Substitutions in a minibinder against a DUF1499 protein

A phenylalanine sits among strands rich in charged side chains on the target, a DUF1499 domain-containing protein from Bacillaceae. A 90-residue minibinder lays its second and third helices across this site. All structures and binding effects here, however reasonable, are computed rather than measured.

Target sequence: MALSHVLVGIIKSFEETKENPKVPELKTRYYRKTRDKMIEIVQQTIKQKLPKWKLKKVDPERGEIVVSKGSSLMIITVFKMTGMQSAIDVYCSKDGFLGDFGTSYTNIQQFFKALHTEVQPEKGN

Starting binder: MDEQERAIRERLRAVEADTDPLFADVRAQALDLLRYYLRQYRELSEASRRRGGGLAQVRADRMEATSLYHYSARALRKFEVSKEMIRAEV

Predicted complex (target, then binder):
Amino acid sequence: MALSHVLVGIIKSFEETKENPKVPELKTRYYRKTRDKMIEIVQQTIKQKLPKWKLKKVDPERGEIVVSKGSSLMIITVFKMTGMQSAIDVYCSKDGFLGDFGTSYTNIQQFFKALHTEVQPEKGN
Amino acid sequence: MDEQERAIRERLRAVEADTDPLFADVRAQALDLLRYYLRQYRELSEASRRRGGGLAQVRADRMEATSLYHYSARALRKFEVSKEMIRAEV
């Protein structure tokens, strides 16, 4: 039995939000704010509430905000939906041999906890 | 062409094929993301081949490539959900 470094790379070292996740706490969050307004709120949340995370990239054209903390990388994508709604998905990874199942999950939840002091998600989030 | 690149291209083509003007705004968003992710994937793949690198670098390149593959799936899924939401309003 070979656990090649390709297979080690497949062993989960990331978490992501989805529309229909197996764990409800990893659901895509929806907001009654425009995409551009949510991008502003996300940046403020990071600067004011998550000081250990460094802003690496803000791409307002694509709604992408990239932050890092040590070996963890978190990518927050803000989508325009409809009816003045926006959605946020988060992908978080950490470089590690045995994966980071708990760390990336925790980072995503900490991000949303901080964000939700600034803006309320829509019901069902 | 590898399997991940093929998947990103298929996702891009699926959005390109949906030309209903009702979805033009959300289609533009999805196309912009998918084209960007495909470009990043291709640039990463080329840089990785030129570099070669040891085991740690190859692993890092694969993790980044896999993330772009996941981002592209997310962009397509958001387009599909946004179409459902628009249809429900009309």

Each design alters the reference, meaning the best binder so far, initially the starting one.

Design 1. Q: What follows from Y37->L in helix 2 and Y71->R in helix 3? A: Predicted affinity is much lower. In the reference, binder Y37 hydrogen-bonds to target E64, and binder Y71 rests against target I75 and Y91. Leucine lacks the hydroxyl and arginine brings charge to a largely nonpolar patch, so either could be responsible, but the variant cannot be placed reliably.

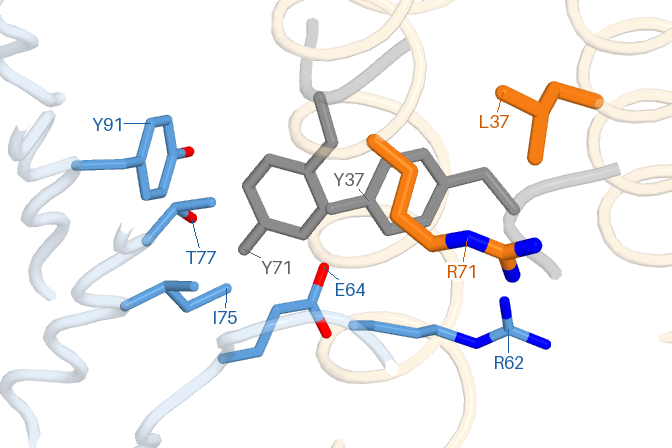
Y71->R and Y37->L near target E64, I75 and Y91, with old side chains gray, new ones orange and target residues blue. Dashes in these pictures mark polar contacts in a single prediction; the discussion ignores those that don't recur across predictions.

Design 2. Q: How does L12->K in helix 1 fare? A: It ranks far lower. Binder L12 has no lasting contact with the target, and no dependable complex emerges with lysine. Contacts do not explain this; the charge may disturb the binder's own fold.

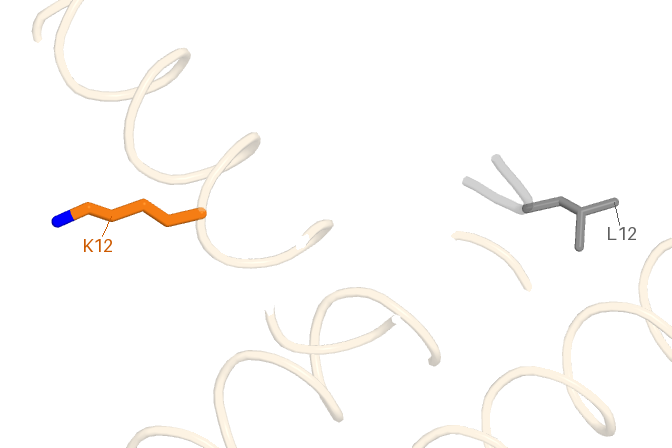
L12->K, overlaid on the reference pose, with no target residue near enough to draw.

Design 3. Q: What do R39->E in helix 2 and E89->Q in helix 3 do together? A: They are predicted to be beneficial, and both enter the reference. Binder R39 lies near target R62, so glutamate probably relieves repulsion, though it finds no steady partner. Binder Q89 stays against target T82, while the hydrogen bond at this position shifts from that threonine to target Q85. Neither substitution can be credited alone.

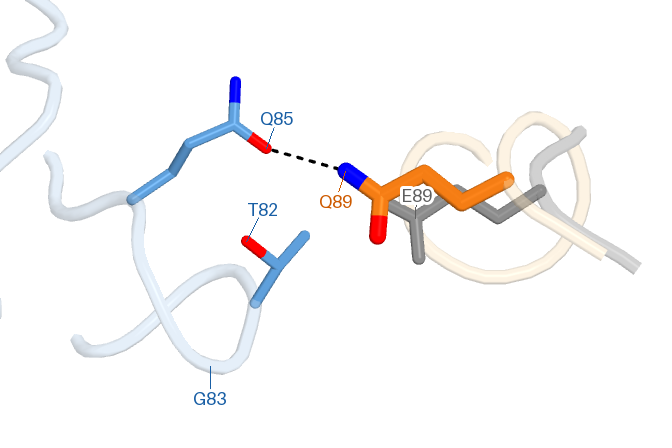
E89->Q beside target T82, G83 and Q85.

Design 4. Q: What about Y71->T and K78->Y, both in helix 3? A: Computed binding goes down sharply. Threonine only grazes target E64 and I75, giving up the ring's packing. Binder Y78 still meets target F79 and M81 and bonds to the target K80 backbone, but lacks lysine's salt bridges to target E19 and D89. Both losses plausibly contribute.

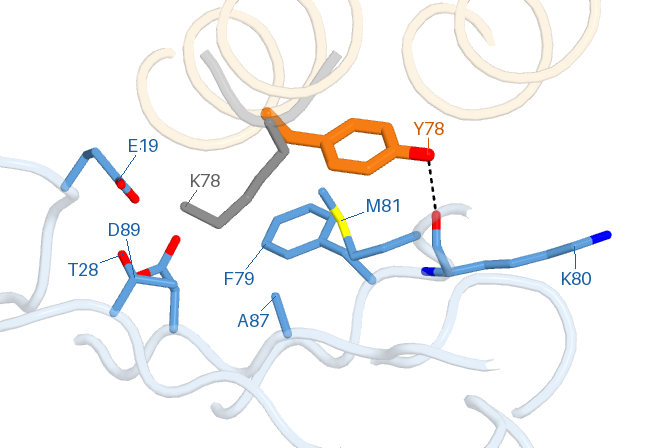
K78->Y among target E19, F79, M81 and D89.

Design 5. Q: Where does I86->S, late in helix 3, rank? A: Far lower. Binder I86 only brushes target M81 and T82, and serine likewise skims T82. However, binder M85 and Q89 both lose their packing against that threonine, suggesting that isoleucine helps position this end of the helix.

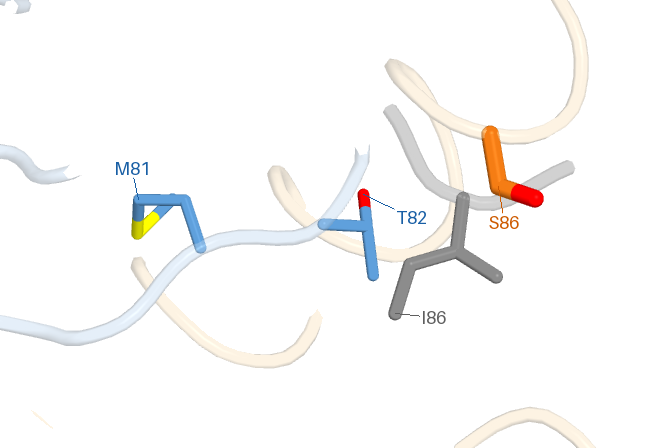
I86->S near target M81 and T82.

Design 6. Q: What is the effect of Q29->E in helix 2 with Q89->H in helix 3? A: The pair is expected to reduce affinity greatly. Binder Q29 lies against target F79 and K80 and hydrogen-bonds to the latter's backbone, while binder Q89 bonds to target Q85. Glutamate cannot donate a hydrogen bond as an amide does, which may matter, but the new arrangement is too uncertain to read.

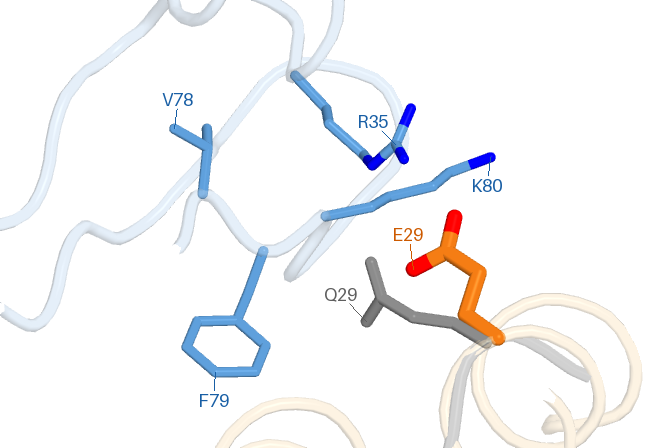
Q29->E, overlaid on the reference pose, near target R35, F79 and K80.

Design 7. Q: What happens with R74->G in helix 3? A: It is predicted to be strongly deleterious. Arginine forms a salt bridge with target E16 and leans on target F79 and D89. Glycine keeps none of these contacts, and its flexibility may also loosen the helix.

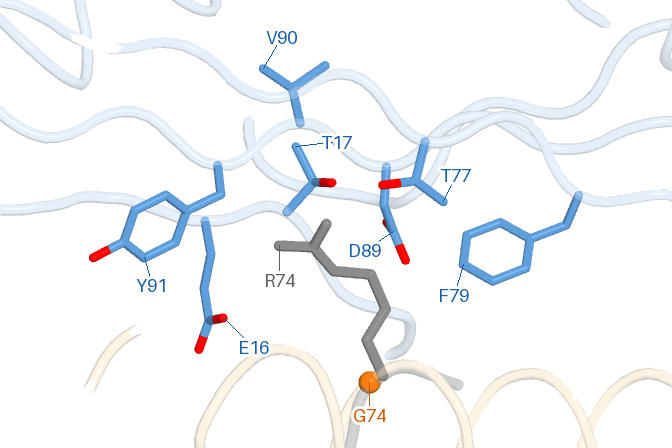
R74->G facing target E16, F79 and D89.

Design 8. Q: How do Q29->H in helix 2 and V58->S in helix 3 compare with the reference? A: They rank much lower. Histidine meets target R35 in place of F79 and K80, and the backbone hydrogen bond disappears. Binder position 58 has no steady target partner in either form, so histidine is the likelier cause, though serine could affect the fold.

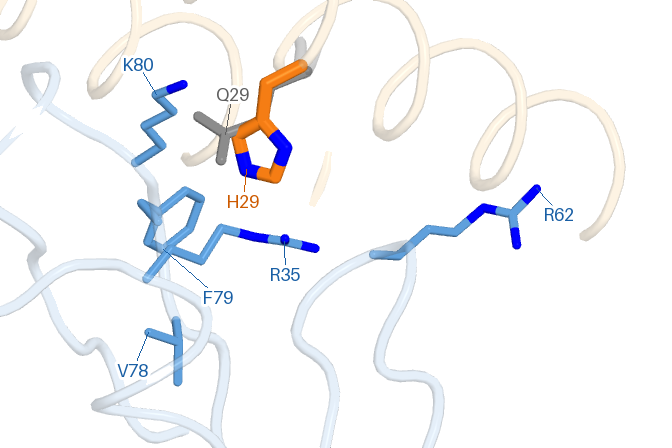
Q29->H with target R35, F79 and K80.

Design 9. Q: What comes of L33->M in helix 2 plus M63->R in helix 3? A: Predicted affinity is far lower. Binder L33 spans target R62 and F79, whereas methionine retains only F79, and binder D32 also stops packing against that arginine. A new salt bridge from binder R63 to target D95 apparently cannot compensate.

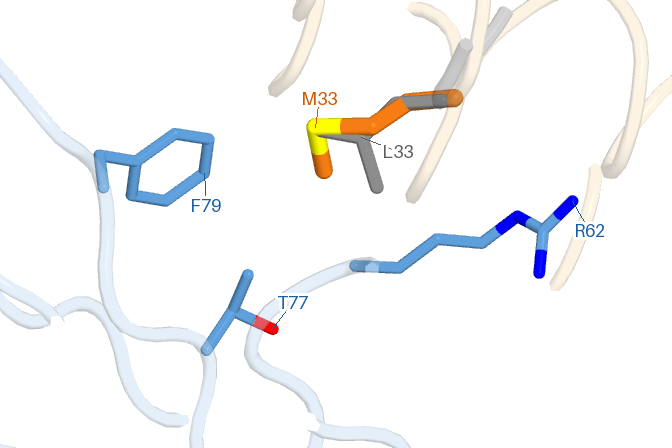
L33->M beside target R62, T77 and F79.

Design 10. Q: And D32->K in helix 2 with M85->Y in helix 3? A: Computed binding goes down steeply. Lysine trades aspartate's salt bridge to target R62 for one to target E61. Tyrosine keeps methionine's contacts with target Y30, M81 and Q85 but loses T82. Either the changed charge partner or the rigid ring may fit poorly.

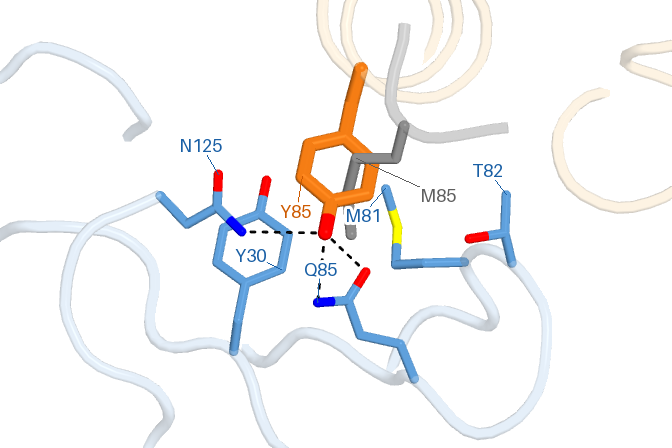
M85->Y among target Y30, M81, T82 and Q85.

Design 11. Q: What does Y37->Q in helix 2 do alone? A: It is expected to reduce affinity. Tyrosine both touches and hydrogen-bonds to target E64. Glutamine could form such a bond in principle, but makes no lasting contact, presumably because it is too short.

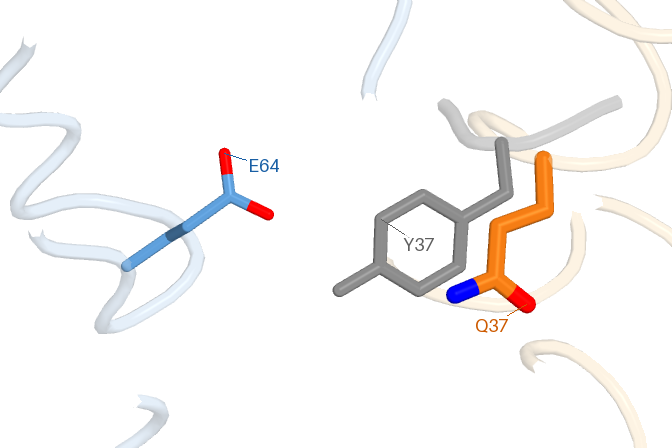
Y37->Q opposite target E64.

Design 12. Q: How does the binder respond to Q29->V in helix 2 and M85->K in helix 3? A: It ranks far lower, with no trustworthy placement on the target. Valine's side chain cannot bond to the target K80 backbone, and lysine puts charge where methionine nestles against target Y30 and M81. Either could account for the result.

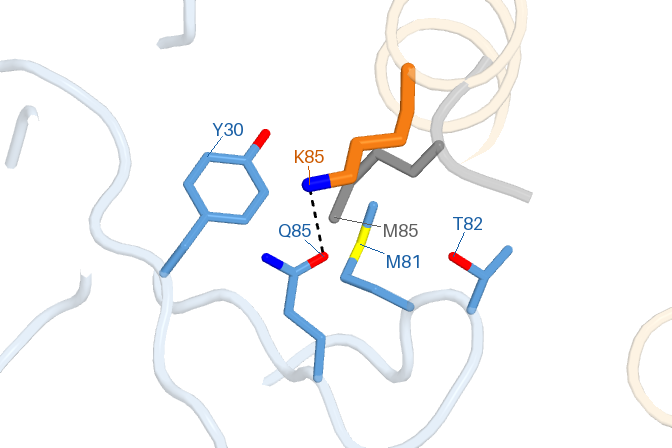
M85->K near target Y30, M81, T82 and Q85.

Design 13. Q: What follows from the charge reversal R77->E in helix 3? A: Predicted affinity is higher, and this becomes the reference. Arginine simply rests on target E19; glutamate also reaches target K18 and hydrogen-bonds to the E19 backbone. Binder R59 gains a salt bridge to target D95, and binder H70 a hydrogen bond to target E16. These gains seem to outweigh repulsion from nearby target E19 and D89.

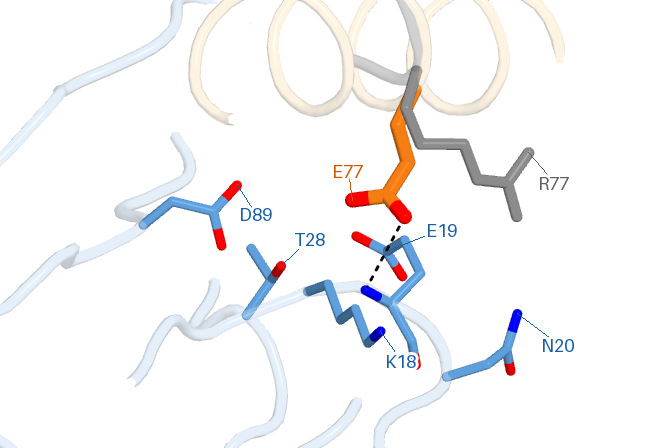
R77->E beside target K18, E19 and D89.

Design 14. Q: What about E77->A at the same position? A: Computed binding goes down. Alanine scarcely reaches target E19 and loses both the backbone bond and the contact with target K18. This suggests that glutamate contributes through its own interactions, beyond merely replacing arginine.

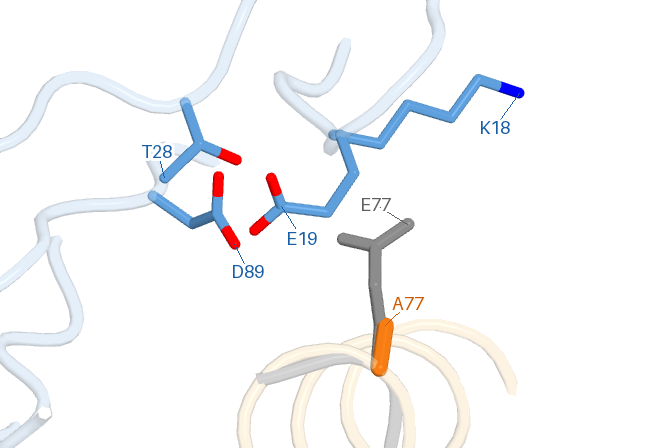
E77->A near target K18, E19 and D89.

Design 15. Q: Where do H70->Y and Y71->M in helix 3 rank? A: About level with the reference, which stays. Binder Y70 still covers target F14, E16 and Y91, though without histidine's hydrogen bond, and binder M71 preserves the packing against target I75 and Y91. Given the earlier arginine and threonine designs, nonpolar bulk may matter more at position 71 than a ring.

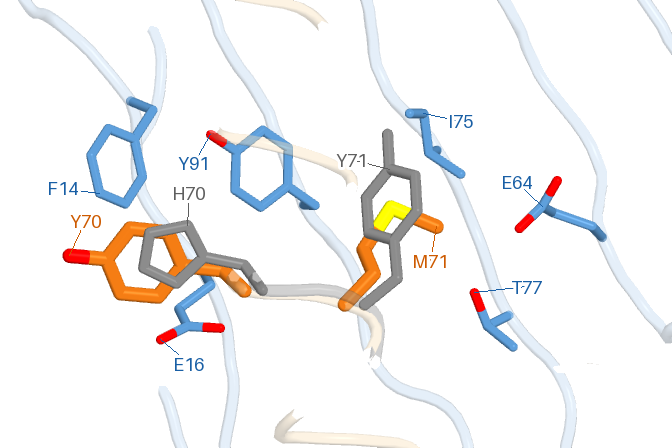
H70->Y and Y71->M with target F14, E16, I75 and Y91.

Design 16. Q: What is the effect of D25->K in helix 2? A: It is predicted to be deleterious. Aspartate forms a salt bridge with target K80, whereas lysine has no steady partner and may be repelled. Binder Y37 also loses its hold on target E64.

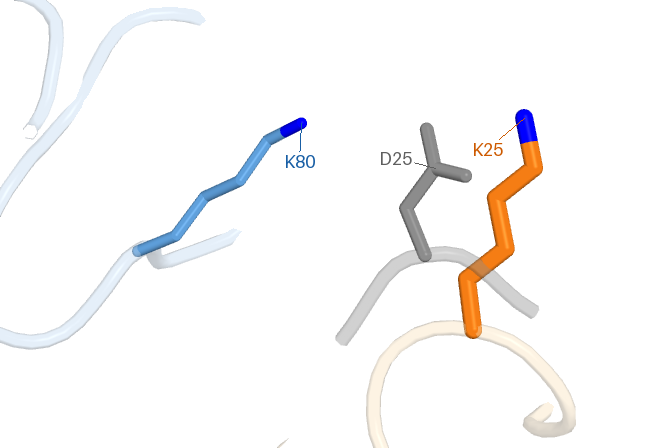
D25->K opposite target K80.

Design 17. Q: How do V26->M in helix 2 and S67->W in helix 3 fare? A: They are predicted to be neutral and are not kept. Methionine extends valine's slight contact into packing against target K80, M81 and T82. Tryptophan adds target E64 and I75 to serine's contact with Y91. Meanwhile, binder Y37 parts from target E64, so gains and losses may cancel.

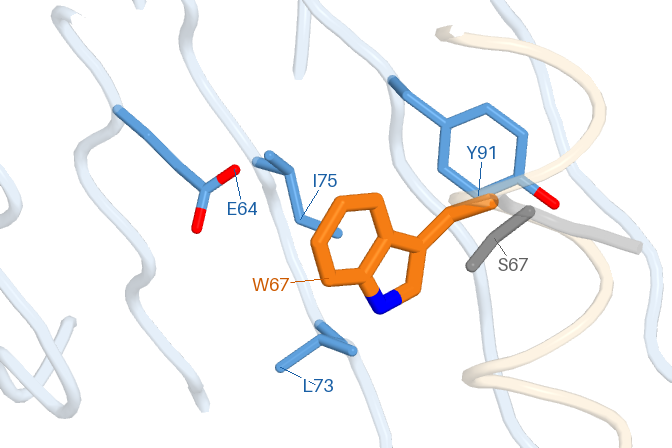
S67->W among target E64, I75 and Y91.

Design 18. Q: What do R74->N and V81->L in helix 3 do together? A: Predicted affinity is lower. Asparagine hydrogen-bonds to target D89 but gives up the salt bridge to target E16. Leucine retains target E19 while losing valine's contacts with target Y30 and M81. Both changes may play a part.

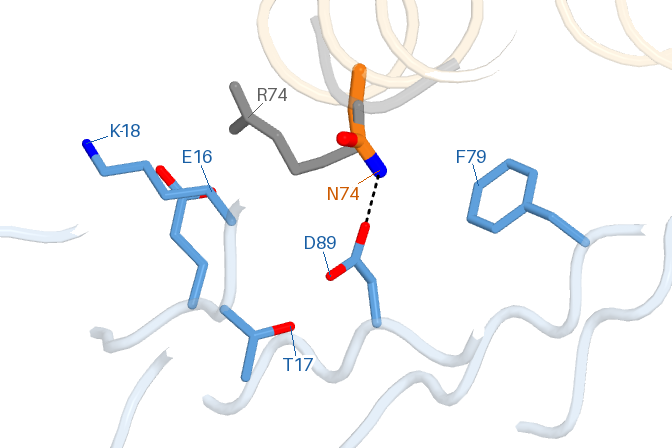
R74->N near target E16, K18 and D89.

The best binder overall is design 13, which carries R39->E, R77->E and E89->Q. It ranks far higher than the start, and its interface is predicted with confidence.

Final binder: MDEQERAIRERLRAVEADTDPLFADVRAQALDLLRYYLEQYRELSEASRRRGGGLAQVRADRMEATSLYHYSARALEKFEVSKEMIRAQV

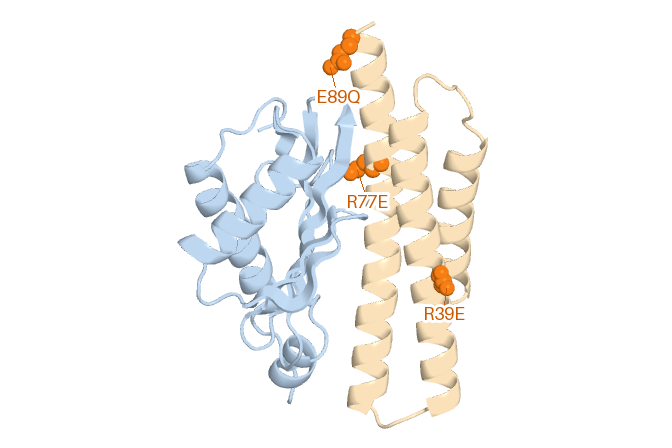
The final complex, with the target pale blue, the binder pale orange and side chains that differ from the start as orange spheres.

On binder helix 2, the predictions favor acidic residues at 25 and 32, facing target K80 and R62, and no positive charge at 39. They also favor an amide at 29 for the target K80 backbone, leucine at 33 over target F79, and tyrosine at 37 to reach target E64.

On helix 3, they favor a ring at 70 and nonpolar bulk at 71 against target Y91, long basic side chains at 74 and 78 for target E16, E19 and D89, and glutamate at 77 beside target K18. Binder V81, M85 and Q89 cover the patch around target M81 and T82. Several of these preferences rest on paired substitutions and are correspondingly less certain.

The predictions argue against shortening the side chains that reach polar partners, placing charge on the nonpolar patches, or making binder L12 or I86 polar, even though those two make little or no contact with the target.